Antibody Fv design against a Phaeodactylibacter transposase family protein

Target sequence: MDYRTITSKRQFKDATSYNKADFLKLLKDYEDTYFDKYGKSYEKYIEENVLEIPKLKTLGDALFFVLFKLKNDMIWGSFGLVFNMSESAAHRNFELFLSLLEETLDKKK

Starting Fv, with VH and VL each numbered sequentially: VH: EVKLVESGGGLVQPGGSRKLSCAASGFTLGSFRMAWVRQAPGKGPEWVAFISMDSSEIYYADTVTGRFTISRENAKNTLYLEMSSLRSEDTAMYYCARLVLVDLTNGAPQYWGQGTSVTVSS VL: DVVMTQTPLSLPVSLGDQASISCRSSQSLEDDDGNTYLHWYLQKPGQSPKLLIYKVSNRLSGVPDRFSGSGSGTDFTLKISRVEAEDLGVYFCSQTLHRPRTFGGGTKLEIK

All structures and binding outcomes here are predictions from computer models, not measurements.

The starting Fv is the first template, meaning the best design so far. In CDR-L2, VL K55 forms a salt bridge with E52, in a loop of the target. What is the expected binding outcome of K55R?

Result: Likely impaired, so the template stays. The model cannot place this variant with confidence. Arginine keeps the positive charge, which suggests that the size or shape of lysine also matters.

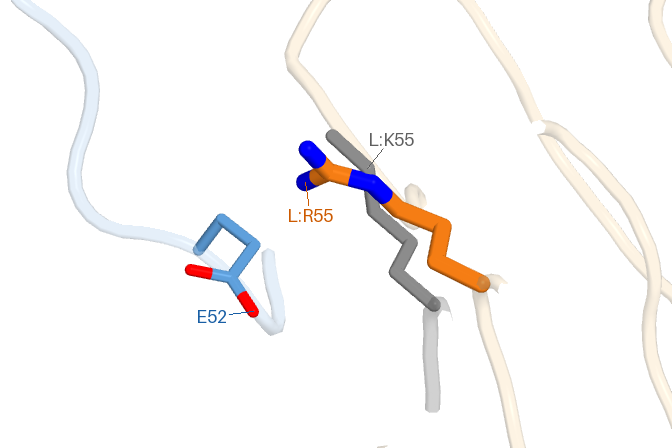
VL K55R near target E52, with the old side chain gray, the new one orange and target residues blue. In every panel, a dashed line is a polar contact in that particular model; the discussion ignores those that don't recur across predictions.

The framework residue VL Y54 rests against target L51 and hydrogen bonds to its backbone. In which direction does Y54I push predicted binding?

Result: Downward, and the replacement is dropped. No reliable pose emerges. Isoleucine is hydrophobic but has neither the ring nor the hydroxyl, so it probably cannot hold the loop as tyrosine does.

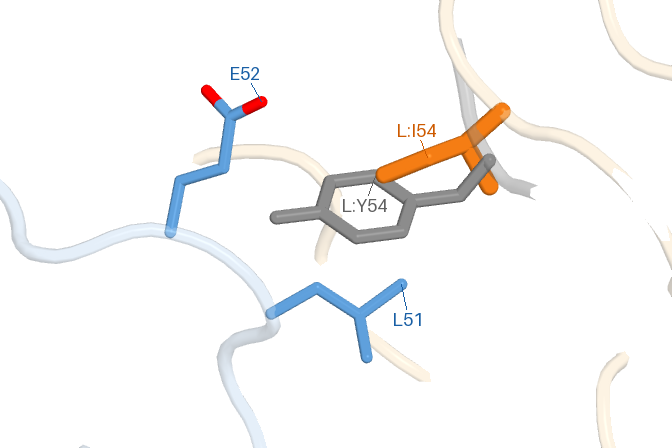
VL Y54I with target L51 and E52.

In CDR-H3, VH V102 makes a backbone-to-backbone hydrogen bond with target E52. Does V102H help, hurt or make no difference?

Result: It hurts predicted binding badly and is discarded. The variant's position on the target is uncertain. Histidine has the same backbone groups, so its bulkier, more polar side chain may disturb the loop shape that the pairing needs.

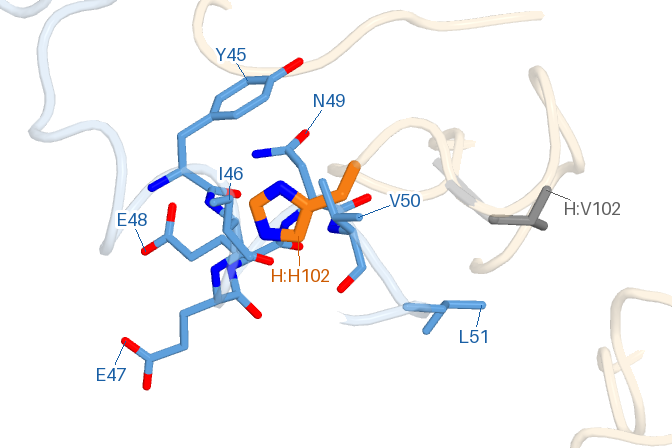
VH V102H, laid onto the template's pose, with target residues Y45 through L51.

VH R33, in CDR-H1, hydrogen bonds to Y45 on a target helix. Is the Fv predicted to bind better with R33F?

Result: No, about the same, and the template keeps arginine. The phenylalanine only grazes Y45. Elsewhere, VH S31 gains a hydrogen bond to the backbone of target Y38, and VH T105 settles against target R92. These gains may offset the lost bond, or that bond may contribute little.

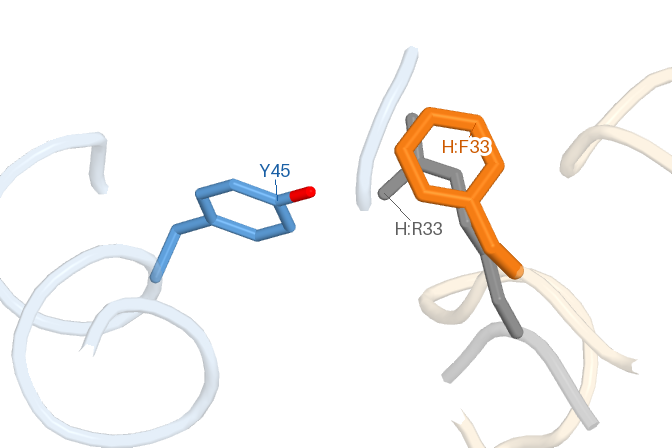
VH R33F beside target Y45.

VH T105, in CDR-H3, makes only glancing contact with R92 on a target helix. What is the predicted effect of T105I on binding?

Result: None, so threonine stays. Isoleucine does pack against R92, but a closer fit to that residue alone is apparently not enough.

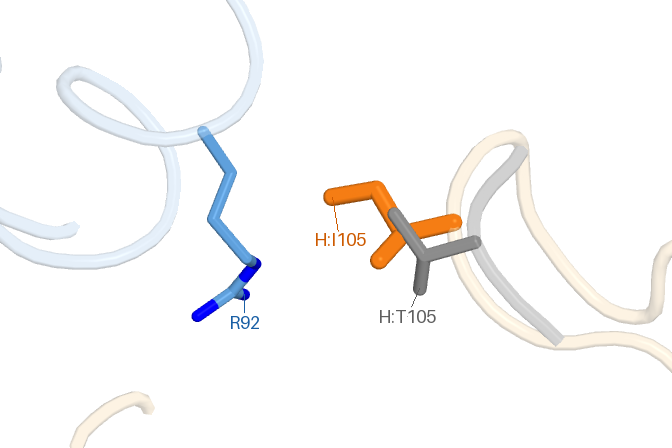
VH T105I beside target R92.

With VH T105 still just brushing target R92, would T105F bind better or worse than the template?

Result: Far better by prediction, and it becomes the template. The ring lies against target R92, N93 and L96, and VL D31 gains a salt bridge with R92. A broad, flat side chain probably suits this helix face, covering both leucine and the hydrocarbon stretch of arginine while leaving the arginine's charge available.

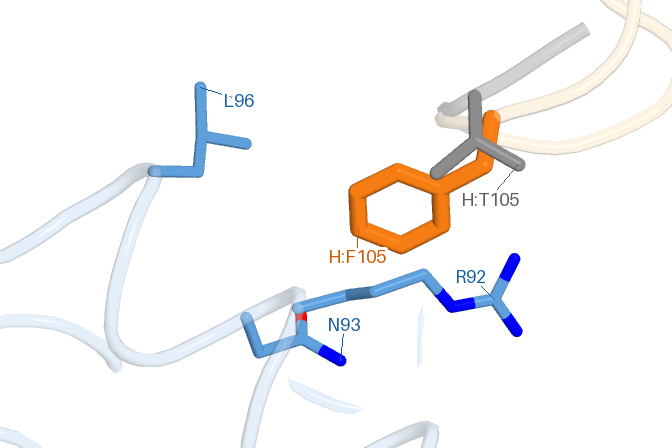
VH T105F with target R92, N93 and L96.

VH F105 now spans target R92, N93 and L96. What binding outcome is expected from F105L?

Result: Likely much impaired, so phenylalanine remains. Leucine keeps the contact with R92 but loses N93 and L96. Hydrophobic character alone seems unable to replace the reach of the ring.

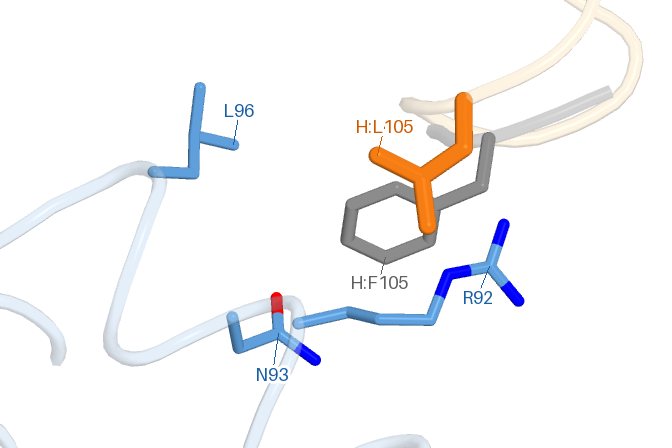
VH F105L with target R92, N93 and L96.

In CDR-H1, VH F32 sits against target N49. Which way does F32I move predicted binding?

Result: Upward, and the template now carries F32I along with T105F. Isoleucine packs against target Y45 instead. The backbone of VH S31 gains a hydrogen bond to Y45, while VH R98 hydrogen bonds to target N49 and VH V100 packs against it. VL D33 loses its packing with target S86. The smaller side chain may let its neighbors settle more closely around this helix.

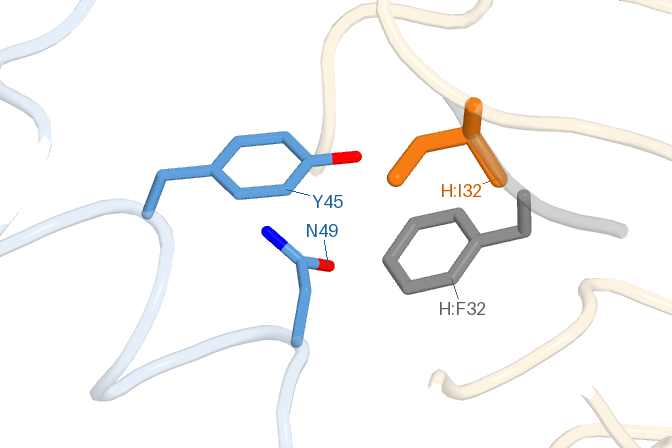
VH F32I with target Y45 and N49.

VL D31, in CDR-L1, forms a salt bridge with target R92. Is D31S helpful, harmful or neutral?

Result: Harmful to predicted binding, and it is set aside. Serine, short and uncharged, hardly reaches R92. Packing of VH V100 on target N49 and of VH L104 on target V50 also disappears, as does the hydrogen bond from VL Y54 to the target L51 backbone. The salt bridge probably helps seat the wider interface.

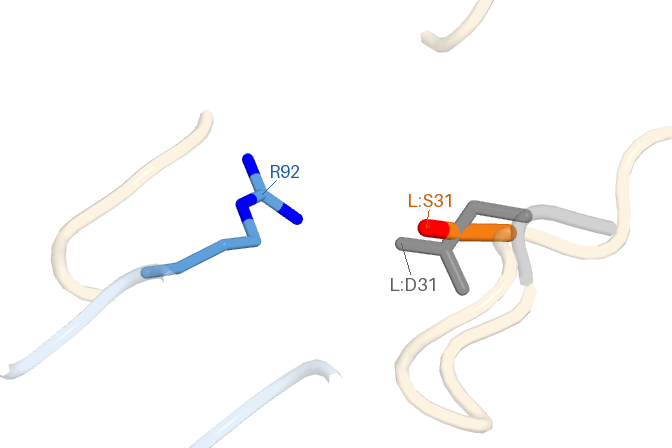
VL D31S beside target R92.

In CDR-H3, VH D103 lies against target E52, putting like charges close together. Does the Fv bind better with D103L?

Result: No, it is predicted to bind far worse, and the template is unchanged. Leucine still touches E52, VL K55 now packs against E52 too, and VL D32 gains a hydrogen bond to target S88. However, VH V100 loses target N49, VH L104 loses target V50, and VL Y54 loses its hydrogen bond to the target L51 backbone. A nonpolar side chain beside the glutamate may unsettle the loops, outweighing any relief from repulsion.

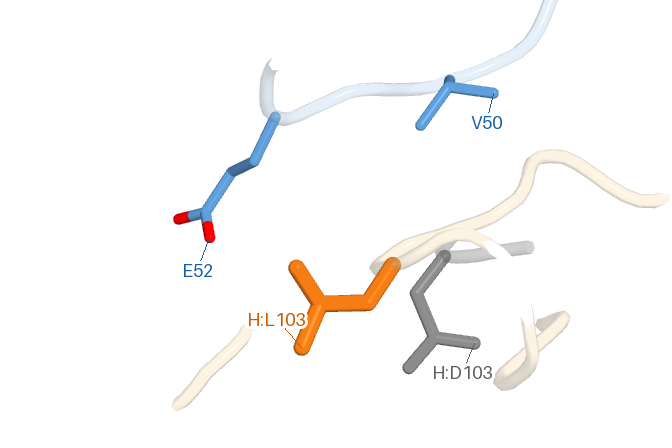
VH D103L with target V50 and E52.

The ring of VH F105 covers target R92, N93 and L96. What verdict describes the predicted effect of F105G on binding?

Result: Decline. The drop is large, and phenylalanine is kept. The model finds no dependable arrangement for the complex. Glycine removes the side chain altogether and may also make CDR-H3 too flexible.

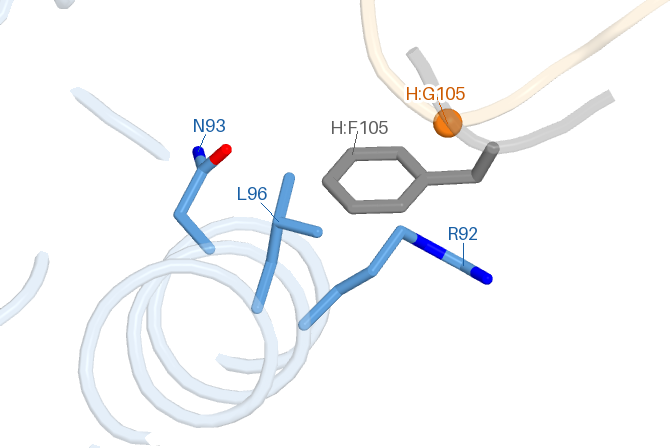
VH F105G with target R92, N93 and L96.

In CDR-H1, VH S31 touches target Y38 and hydrogen bonds through its backbone to target Y45. Would S31Y bind better or worse than the template?

Result: Better, according to the model, and S31Y joins F32I and T105F in the template. Tyrosine keeps the backbone bond and spreads across target K37, Y38 and G39, where a helix gives way to a loop. VL D33 also gains packing against target A89. The ring likely helps by covering surface that serine is too small to reach.

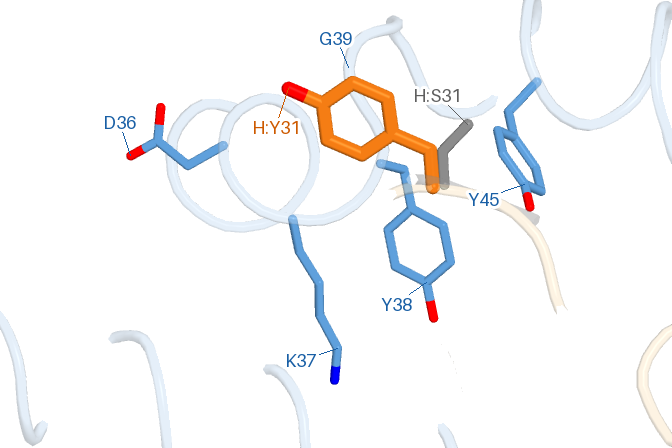
VH S31Y with target D36, K37, Y38, G39 and Y45.

In this template, VH F105 still rests on target R92, N93 and L96. How is F105V expected to affect binding?

Result: It is likely much impaired, and the replacement is rejected. Valine reaches only R92. VL D33 loses its hydrogen bonds to target S88 and the A89 backbone, along with its packing on A89. In exchange, D33 packs against target S86 and VL D32 hydrogen bonds to S88. As with leucine, an aliphatic side chain seems to cover too little of the helix, and here CDR-L1 contacts shift as well.

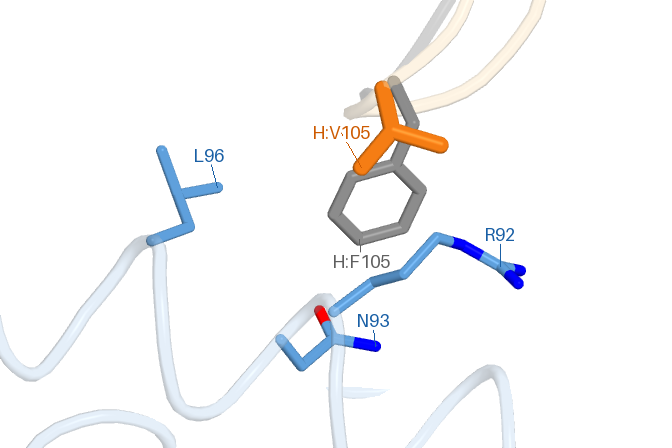
VH F105V with target R92, N93 and L96.

VH D103 remains pressed against the similarly charged target E52. In which direction does D103N push predicted binding?

Result: Nowhere; it stays about level, and aspartate is retained. Asparagine keeps the contact with E52 without the negative charge. Taken with the leucine round, this suggests that a small polar side chain matters more here than removing the repulsion.

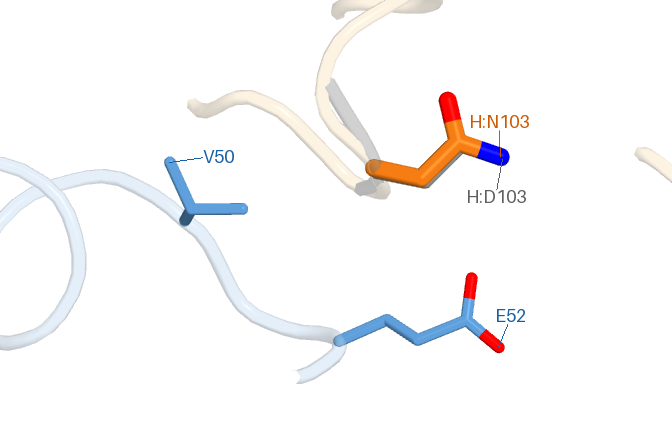
VH D103N with target V50 and E52.

The best design overall carries VH S31Y, F32I and T105F, with VL unchanged. It is predicted to bind far better than the starting Fv, and its interface is modeled with confidence.

Final sequence: VH: EVKLVESGGGLVQPGGSRKLSCAASGFTLGYIRMAWVRQAPGKGPEWVAFISMDSSEIYYADTVTGRFTISRENAKNTLYLEMSSLRSEDTAMYYCARLVLVDLFNGAPQYWGQGTSVTVSS VL: DVVMTQTPLSLPVSLGDQASISCRSSQSLEDDDGNTYLHWYLQKPGQSPKLLIYKVSNRLSGVPDRFSGSGSGTDFTLKISRVEAEDLGVYFCSQTLHRPRTFGGGTKLEIK

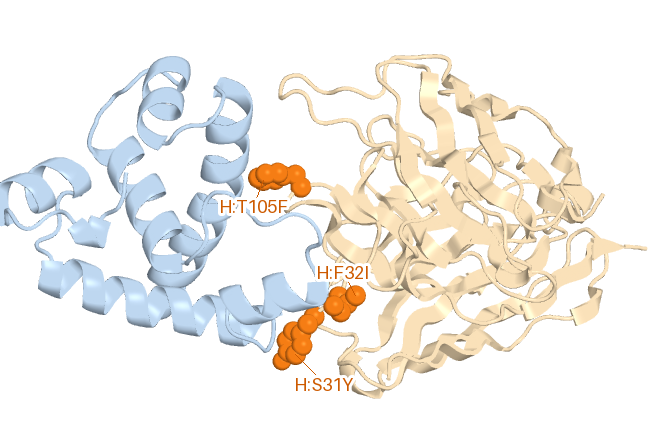
The final complex, with the target pale blue, the Fv pale orange and the side chains that differ from the start shown as orange spheres.

What does this target want from a binder? On the helix bearing target R92, N93 and L96, the predictions favor a broad aromatic side chain at VH 105, where phenylalanine outperforms everything else tried. They also favor an acidic partner for R92 at VL 31. VL D33 adds another salt bridge to R92 and hydrogen bonds to target S86, S88 and A89, though it is never replaced.

Along target N49 to E52, the modeled interface relies on backbone pairing with VH L101 and V102, flanked by hydrophobic packing from VH V100 and L104. Around this stretch, the predictions favor valine at VH 102, a small polar residue at VH 103, tyrosine at VL 54 and lysine at VL 55. Near target K37 to G39 and Y45, they favor a large ring at VH 31 beside the more compact isoleucine at VH 32, while arginine and phenylalanine fare alike at VH 33.

The predictions argue against shrinking VH 105, placing histidine at VH 102 or leucine at VH 103, and giving up the VL D31 charge or the VL Y54 side chain. Even the conservative VL K55R is expected to weaken binding.